# Designing an antibody Fv against an ABM domain-containing protein from Myxococcus

Target sequence: MAVMVMVKLRSQSEYDAVARELVRRGVTSTALLSHVSAATDEGFLVVDIWPSRQAWEQFVSSKLEPCMKAVPGIARPEVRIFEAYNVGWPGRMAEAEEQPQAH

Starting Fv, with VH and VL each numbered sequentially: VH: QVQLQQPGAEVVKPGASVRLSCKASGYTITDYIMNWVKQRPGQGLEWIGNIDPDNGKTNHNEKFKSKATLTADTSSSTAYMQLSSLTSDDSAVYYCARQRWLSRAFAYWGQGTTLTVSS VL: DVQMTQSPASLSVSVGETVTITCRASENIKKKLAWYQQKQGKSPQLLVYAAIEVKAGVPSRFSGSGSGTQYSLKINSLQSEDFGSYYCQHVYKHPFTFGSGTKLEIK

In silico complex, binder last:
Amino acid sequence: MAVMVMVKLRSQSEYDAVARELVRRGVTSTALLSHVSAATDEGFLVVDIWPSRQAWEQFVSSKLEPCMKAVPGIARPEVRIFEAYNVGWPGRMAEAEEQPQAH
Amino acid sequence: QVQLQQPGAEVVKPGASVRLSCKASGYTITDYIMNWVKQRPGQGLEWIGNIDPDNGKTNHNEKFKSKATLTADTSSSTAYMQLSSLTSDDSAVYYCARQRWLSRAFAYWGQGTTLTVSS
Amino acid sequence: DVQMTQSPASLSVSVGETVTITCRASENIKKKLAWYQQKQGKSPQLLVYAAIEVKAGVPSRFSGSGSGTQYSLKINSLQSEDFGSYYCQHVYKHPFTFGSGTKLEIK
Repeated sequence: MAVMVMVKLRSQSEYDAVARELVRRGVTSTALLSHVSAATDEGFLVVDIWPSRQAWEQFVSSKLEPCMKAVPGIARPEVRIFEAYNVGWPGRMAEAEEQPQAH
Repeated sequence: QVQLQQPGAEVVKPGASVRLSCKASGYTITDYIMNWVKQRPGQGLEWIGNIDPDNGKTNHNEKFKSKATLTADTSSSTAYMQLSSLTSDDSAVYYCARQRWLSRAFAYWGQGTTLTVSS
Repeated sequence: DVQMTQSPASLSVSVGETVTITCRASENIKKKLAWYQQKQGKSPQLLVYAAIEVKAGVPSRFSGSGSGTQYSLKINSLQSEDFGSYYCQHVYKHPFTFGSGTKLEIK
């Protein structure tokens, strides 16, 4: 079951610091399906789609948490995880080769 | 693949000291805080304290501050807890547990060391 | 220090029943709360973190709720493998104290 993960950071600078640490540690690929981030009036919001809760938790444990711990002064973000009801592809409808993949 | 390995049992005499070990594998020990937990037979869980292996900083439950000394050896990926001046009240199972950074919850536990302080 | 008051201390229930275990903190712990299951002779296992987030692999019949000072673990449609002891723990500030535990027994 795919999950939507919401991560609320204090600022874009915190997001950028974590991103730099991921790059520095050679994190070049993940099981991530979609990644969106934006400034909000409450800070900086990340919305991810992952193929499963387990895929997210494995990425967190093996990659993300070590990076966050390494960023001086970083606040622990609020994280919410939701089972995805529907995952749409508005930008992909025109490019879909439509070979529905067997699962 | 994260594993915390502890010896299954230790038997010691009253008044002695013992050093319990927790060997971490499947991750870099300096990336996470290690916690220690006591459980006497038929009793609940008590938090003893923790250590950040990256800088050696410790925190203790005040009840255990003079009883337990927490250390880590990053070269062997092993956390240690030394218990001093042992009495029968120290007979218990002792767990090490790795703390998640984000939630601080203890997601990985060793299998525990049963410490018996023989009278 | 934050004190955790867990109730009930024990429950005798049948398979298929719904169980609720509660923990009260002596101050607002801002959802920094975890729930653990411990089966006889085994290490504790994390069930719920951040008060409401169910760990991957934990059956969907388990759920956490609460905020502020009051938190609950709910087990819907209890299964035979769910018997054992349950503990809450706050991880808001040191010391990270546990509740006293709830022993869940077969009726």

All structures and binding effects described here come from computation rather than measurement.

## Trial 1: VH Y32I

VH Y32, in CDR-H1, hydrogen-bonds to target E65 and the backbone of target S61, and rests against target E65 and P66. With Y32I, predicted binding deteriorates relative to the starting design. The variant cannot be placed reliably on the target. Isoleucine has neither a flat ring nor a polar group, so it probably suits this partly polar helix surface poorly.

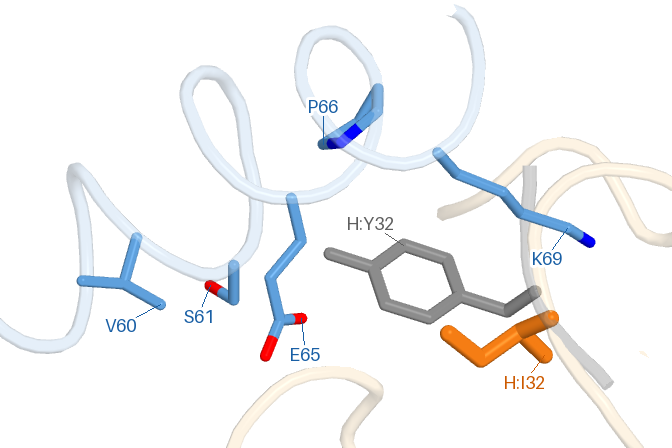
VH Y32I near target S61, E65 and P66, with the old side chain in gray, the new one in orange and target residues in blue. Throughout, dashed lines are the polar contacts of just the one model drawn; the text counts only contacts that most of the models share.

## Trial 2: VH D31N

VH D31, also in CDR-H1, forms a salt bridge with target R25 and lies against target P66. What D31N does is reduce predicted binding, leaving the Fv's position uncertain. Asparagine is about the size of aspartate but neutral, which suggests that the charge facing R25 matters.

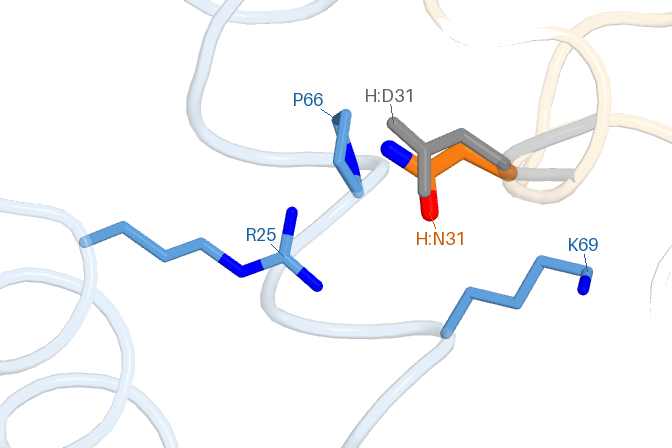
VH D31N overlaid on the earlier design's pose, with target R25, P66 and K69.

## Trial 3: VH D54G and VH R98K

VH D54, in CDR-H2, only grazes target K69, while VH R98, in CDR-H3, hydrogen-bonds to target S61. The double variant's affinity is estimated to be lower than that of the starting design, and no dependable complex emerges. Glycine may loosen the loop, or lysine may fall short of S61, but the two effects cannot be separated.

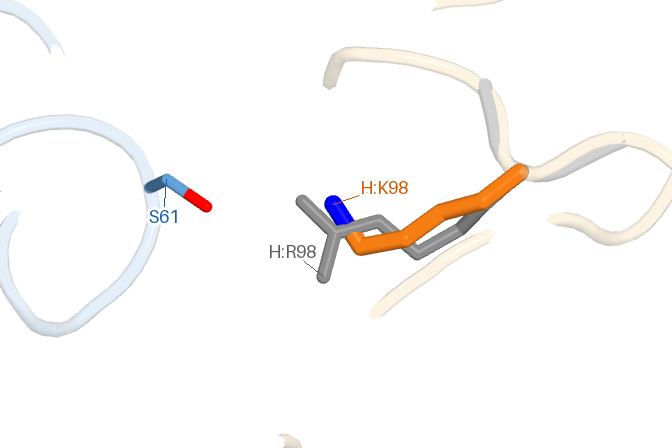
VH R98K overlaid on the earlier design's pose, with target S61.

## Trial 4: VH Y32K

This mutation replaces the tyrosine that contacts target S61, E65 and P66 with a positively charged residue. Y32K is predicted to weaken binding, and its contacts remain unresolved. Although lysine could in principle pair with target E65, its flexible chain may be a poor substitute for a rigid ring.

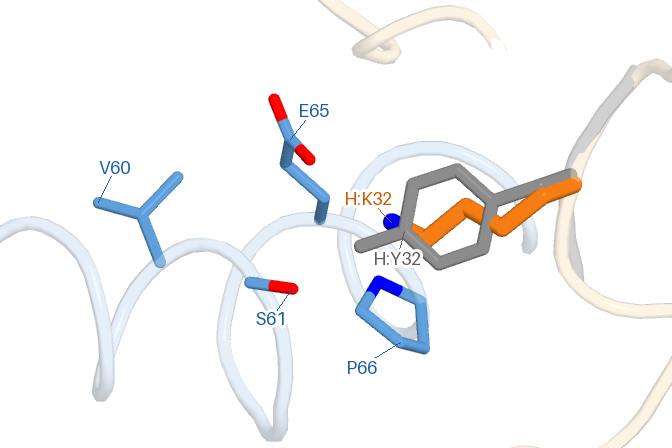
VH Y32K overlaid on the earlier design's pose, with target S61, E65 and P66.

## Trial 5: VH D52I and VL V54Y

VH D52, in CDR-H2, forms a salt bridge with target K69. VL V54, in CDR-L2, hydrogen-bonds through its backbone to target R53. Following both mutations, the modelled complex is less stable, with no well-defined arrangement. Isoleucine cannot pair with K69, and the bulkier tyrosine could shift CDR-L2, so either may be responsible.

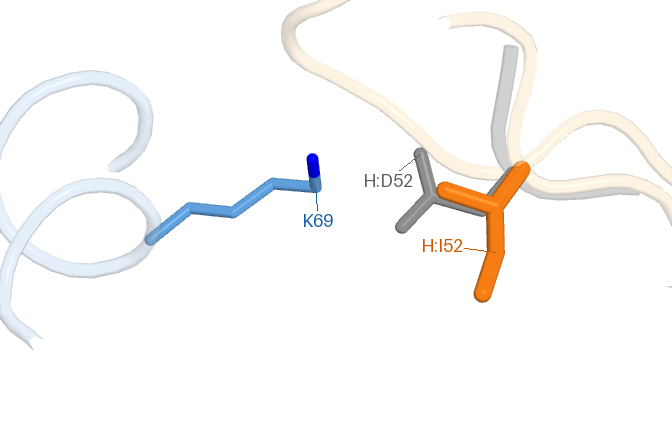
VH D52I overlaid on the earlier design's pose, with target K69.

## Trial 6: VH D31E

Here the aspartate that meets target R25 and P66 is lengthened by one methylene group. Set against the starting design, the D31E variant has inferior predicted binding and an uncertain pose. Since asparagine also fares worse, the site appears to need both the charge and the short reach of aspartate.

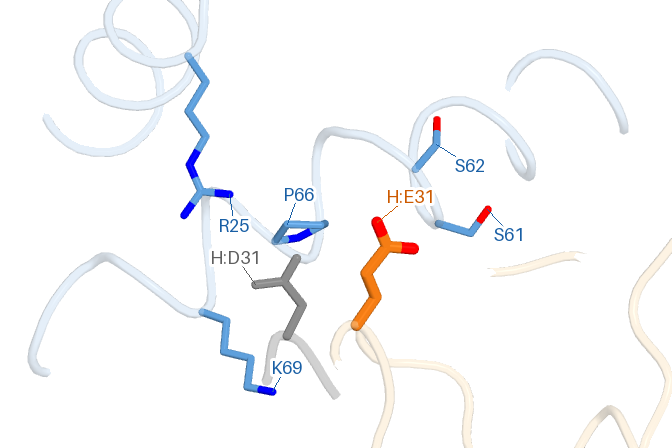
VH D31E with target R25, P66 and K69.

## Trial 7: VH R104T

VH R104, in CDR-H3, lies against target R76, bringing two positive charges close together. With R104T, computed binding deteriorates, and the Fv has no clear placement. Removing a like charge might seem helpful, but arginines can stack through their flat guanidinium groups, and that contact may outweigh the repulsion.

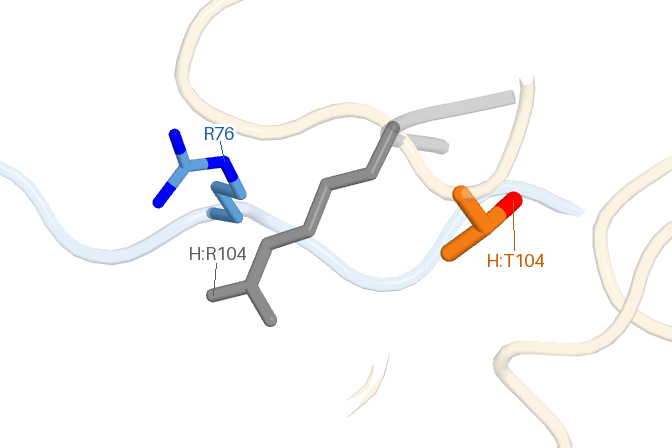
VH R104T overlaid on the earlier design's pose, with target R76.

## Trial 8: VH Y32H

Histidine puts a smaller aromatic ring in place of the tyrosine at target S61, E65 and P66. The effect of Y32H is to boost predicted binding, so it is carried forward in the best design so far.

VH H32 keeps the hydrogen bond to the target S61 backbone but gives up the contacts with E65 and P66. Elsewhere, VH R98 loses its bond to target S61, and VL Y49 takes over from VL A56 in packing against target E57. These shifts do not readily explain the gain. Comparison with isoleucine and lysine suggests that the position favors a ring able to donate a hydrogen bond.

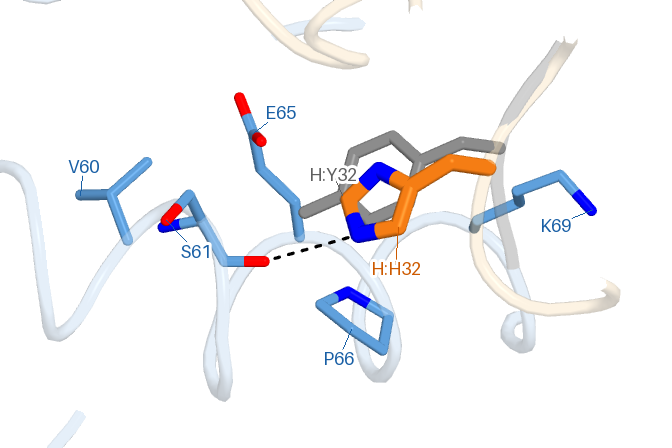
VH Y32H with target S61, E65 and P66.

## Trial 9: VH R104L

This mutation swaps the arginine lying against target R76 for a hydrophobic residue. The R104L variant's affinity is estimated to be far lower than that of the best design so far, and no trustworthy pose is obtained. Like threonine, leucine lacks arginine's length and flat end, which may be what the contact requires.

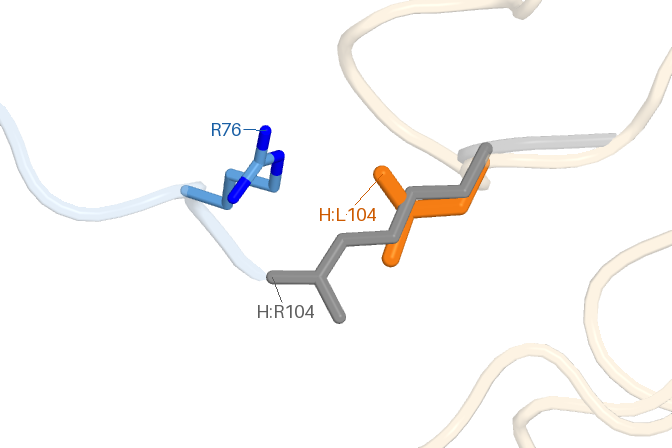
VH R104L with target R76.

## Trial 10: VH R100I and VL E53V

VH R100, in CDR-H3, only brushes target E57 and E65 at this stage. VL E53, in CDR-L2, forms salt bridges with target R53 and R80 and packs against target I81. Together the mutations are predicted to weaken binding sharply, leaving the interface undefined. Valine offers the target arginines no polar partner, a plausible cost, although R100I may also contribute.

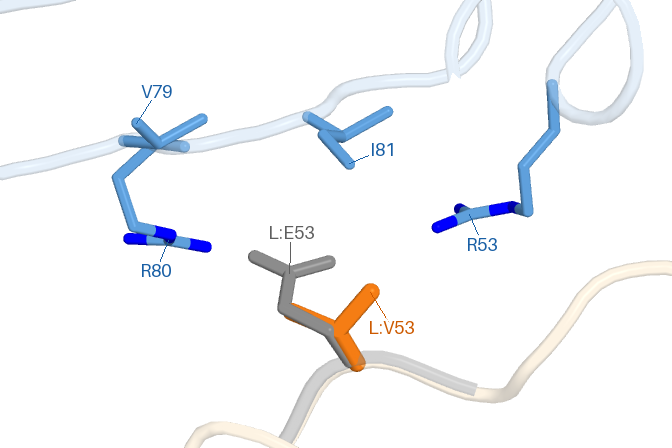
VL E53V overlaid on the earlier design's pose, with target R53, R80 and I81.

## Trial 11: VH R100K and VL K55R

Both original residues make only marginal contact, VH R100 with target E57 and E65, and VL K55, in CDR-L2, with target R53 and E57. Following these mutations, the modelled complex is much less stable and its geometry is uncertain. Both swaps preserve charge, and the contacts do not explain so large a loss.

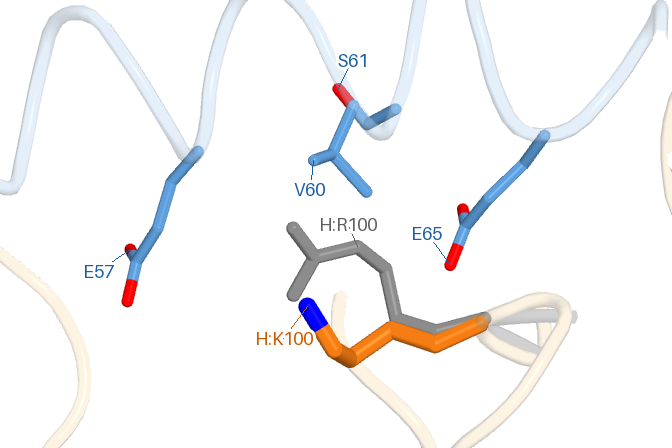
VH R100K overlaid on the earlier design's pose, with target E57, S61 and E65.

## Trial 12: VH S103Y

VH S103, in CDR-H3, scarcely reaches target E65. Compared with the best design so far, the S103Y variant has superior predicted binding, and the mutation is kept alongside Y32H.

VH Y103 packs against V79 on a target strand, probably covering hydrophobic surface that serine leaves open. The gain comes despite the loss of the VH L102 backbone bond to target E65 and of the VL E53 contacts with target R80 and I81.

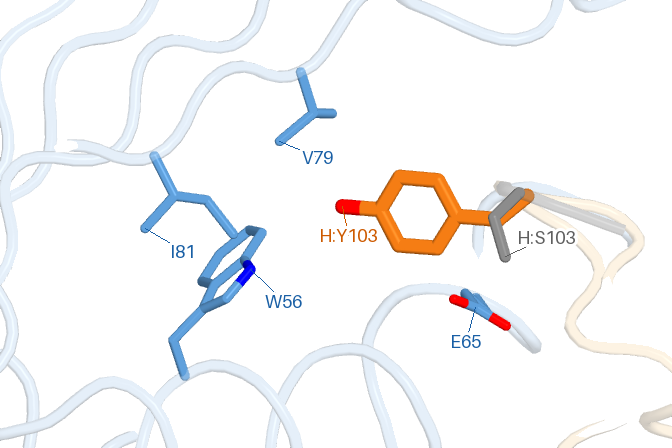
VH S103Y with target W56, E65, V79 and I81.

## Trial 13: VH D31E and VH R100F

VH D31 still meets target R25 and P66. VH R100 now forms salt bridges with target E57 and E65 and packs against target S61 and E65. With both mutations, predicted binding deteriorates greatly, and no reliable pose is found. D31E is already unfavorable alone in the starting design. Phenylalanine beside two glutamates may add to the cost, but its share is unknown.

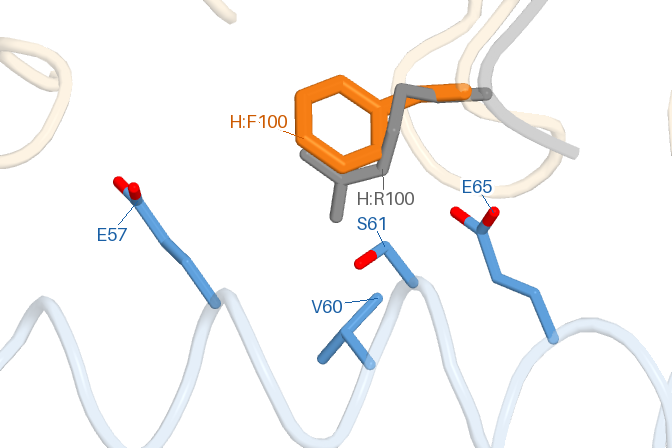
VH R100F with target E57, S61 and E65.

## Trial 14: VH L102W

VH L102, in CDR-H3, nestles among target E65, M68, P77 and V79. What L102W does is reduce computed binding drastically, leaving the new contacts undetermined. Leucine appears to fit this largely hydrophobic site closely, and the indole is probably too large for it.

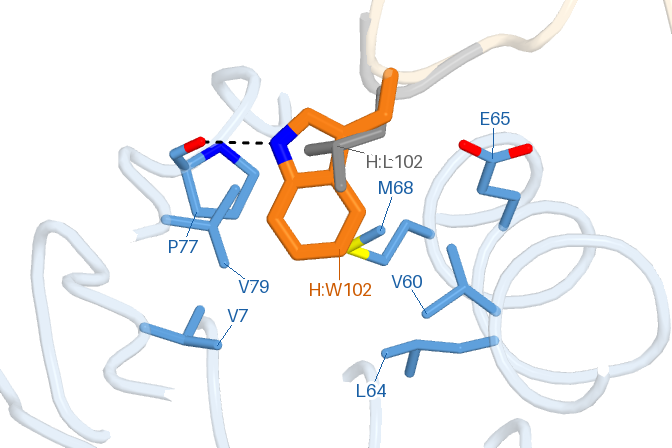
VH L102W with target E65, M68, P77 and V79.

## Trial 15: VH L102N

The leucine among target E65, M68, P77 and V79 is now replaced by a polar residue of similar size. The L102N variant's affinity is estimated to be far below that of the best design so far, without a settled pose. Burying an amide against nonpolar side chains is likely to be costly. Together with L102W, this suggests that both size and hydrophobicity matter.

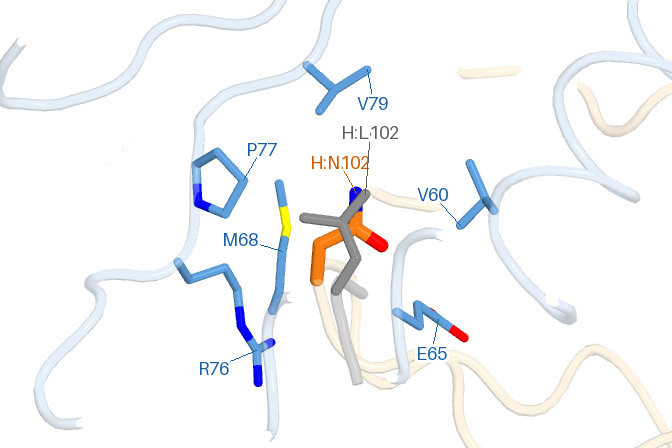
VH L102N with target E65, M68, P77 and V79.

## Trial 16: VH R100Q and VH Y103W

VH R100 pairs with target E57 and E65 and rests against target S61 and E65, while VH Y103 lies on target V79. The two mutations are predicted to strengthen binding, and both join Y32H in the best design so far.

VH W103 packs against target V60 as well as V79, whereas VH Q100 makes only faint contact with target E65. The VH L102 backbone bond to target E65 returns, as do the VL E53 contact with target I81 and the VL A56 backbone bond to target E57. Broader hydrophobic coverage is a plausible explanation, but neither mutation is tested alone. The R100 salt bridges are evidently dispensable in this combination.

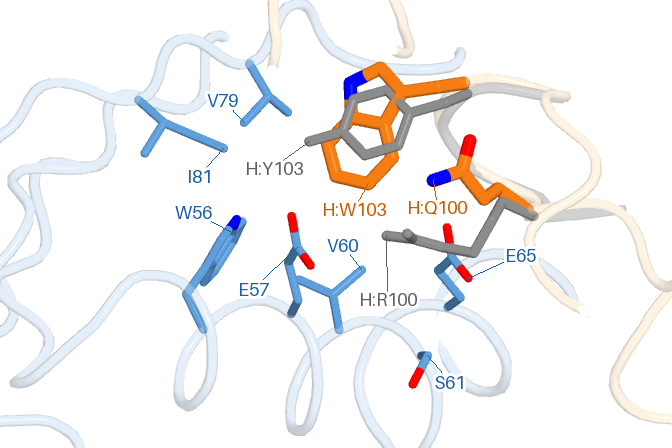
VH Y103W and VH R100Q with target E57, V60, E65 and V79.

## Trial 17: VL E53Q

VL E53 currently forms salt bridges with target R53 and R80 and touches target I81. Following E53Q, the modelled complex is about equally stable, and the best design so far retains glutamate. VL Q53 hydrogen-bonds to target R53 and still packs against I81. A neutral polar group of the same length thus seems able to stand in for the charge.

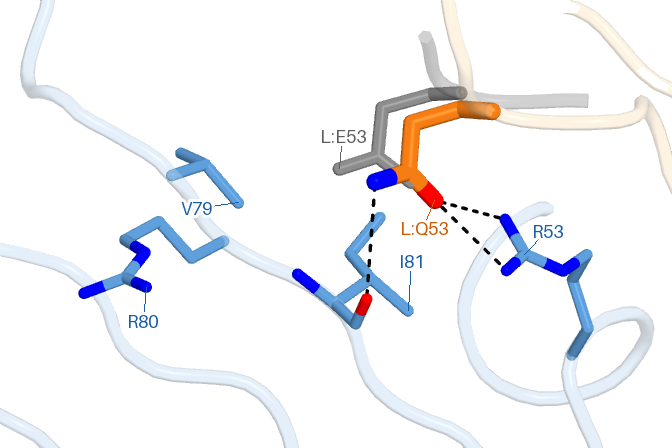
VL E53Q with target R53, R80 and I81.

## Trial 18: VL E53F

An aromatic ring replaces the glutamate that meets target R53, R80 and I81. Set against the best design so far, the E53F variant has far inferior predicted binding and cannot be positioned with confidence. Phenylalanine is bulkier than glutamate or glutamine and cannot form their side-chain hydrogen bonds, so it probably fits poorly beside the target arginines.

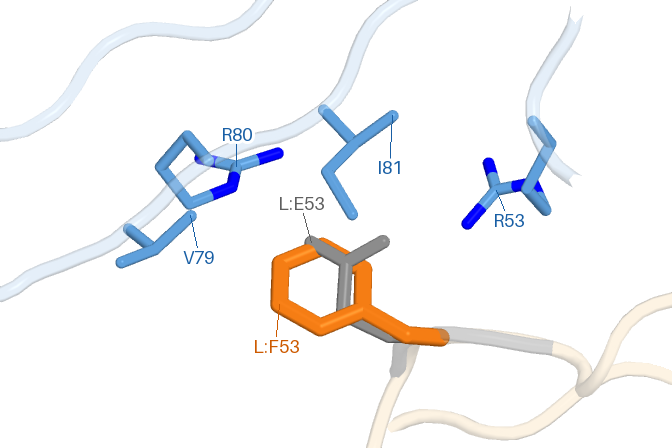
VL E53F overlaid on the earlier design's pose, with target R53, R80 and I81.

## The resulting design

The best design overall comes from trial 16 and differs from the start by VH Y32H, R100Q and S103W. It is predicted to bind far better than the starting Fv, with a confidently modelled interface.

Final sequence: VH: QVQLQQPGAEVVKPGASVRLSCKASGYTITDHIMNWVKQRPGQGLEWIGNIDPDNGKTNHNEKFKSKATLTADTSSSTAYMQLSSLTSDDSAVYYCARQQWLWRAFAYWGQGTTLTVSS VL: DVQMTQSPASLSVSVGETVTITCRASENIKKKLAWYQQKQGKSPQLLVYAAIEVKAGVPSRFSGSGSGTQYSLKINSLQSEDFGSYYCQHVYKHPFTFGSGTKLEIK

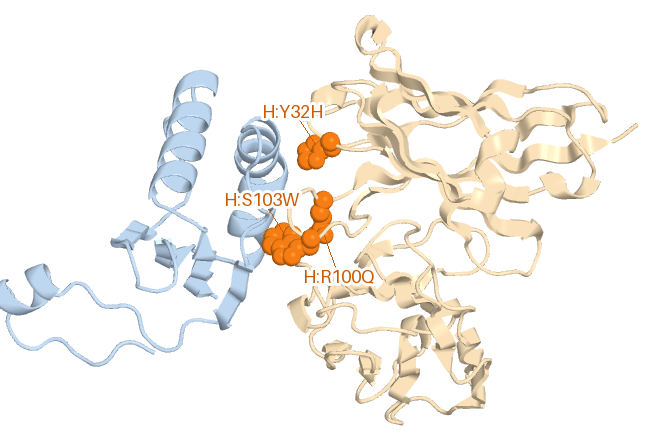
The whole final complex, with the target in pale blue, the Fv in pale orange and side chains that differ from the start as orange spheres.

## What this target wants from a binder

The predictions favor a hydrophobic CDR-H3 core. VH W101, which is never varied, packs against target E65, M68, K69, I74, R76 and P77. Beside it, VH 102 favors leucine over a bulkier or polar residue, and VH 103 favors a large aromatic that reaches target V79 and, with tryptophan, V60. Arginine at VH 104 is preferred to threonine or leucine despite the neighboring target R76. Glutamine is accommodated at VH 100, though only tested together with W103.

Around this core, the predictions favor precisely fitted polar contacts: aspartate at VH 31 for target R25, histidine at VH 32 for the target S61 backbone, and glutamate or glutamine at VL 53 for target R53. The salt bridge from VH D52 to target K69 persists in the final model, as do the hydrogen bonds from VL Y49, V54 and A56 to target R53 and E57, though none is tested in isolation.

The predictions disfavor neutralizing or lengthening VH D31, placing isoleucine or lysine at VH 32, and putting a bulky nonpolar residue at VL 53. Added hydrophobic bulk is favored at VH 103, where nonpolar target surface appears to lie open.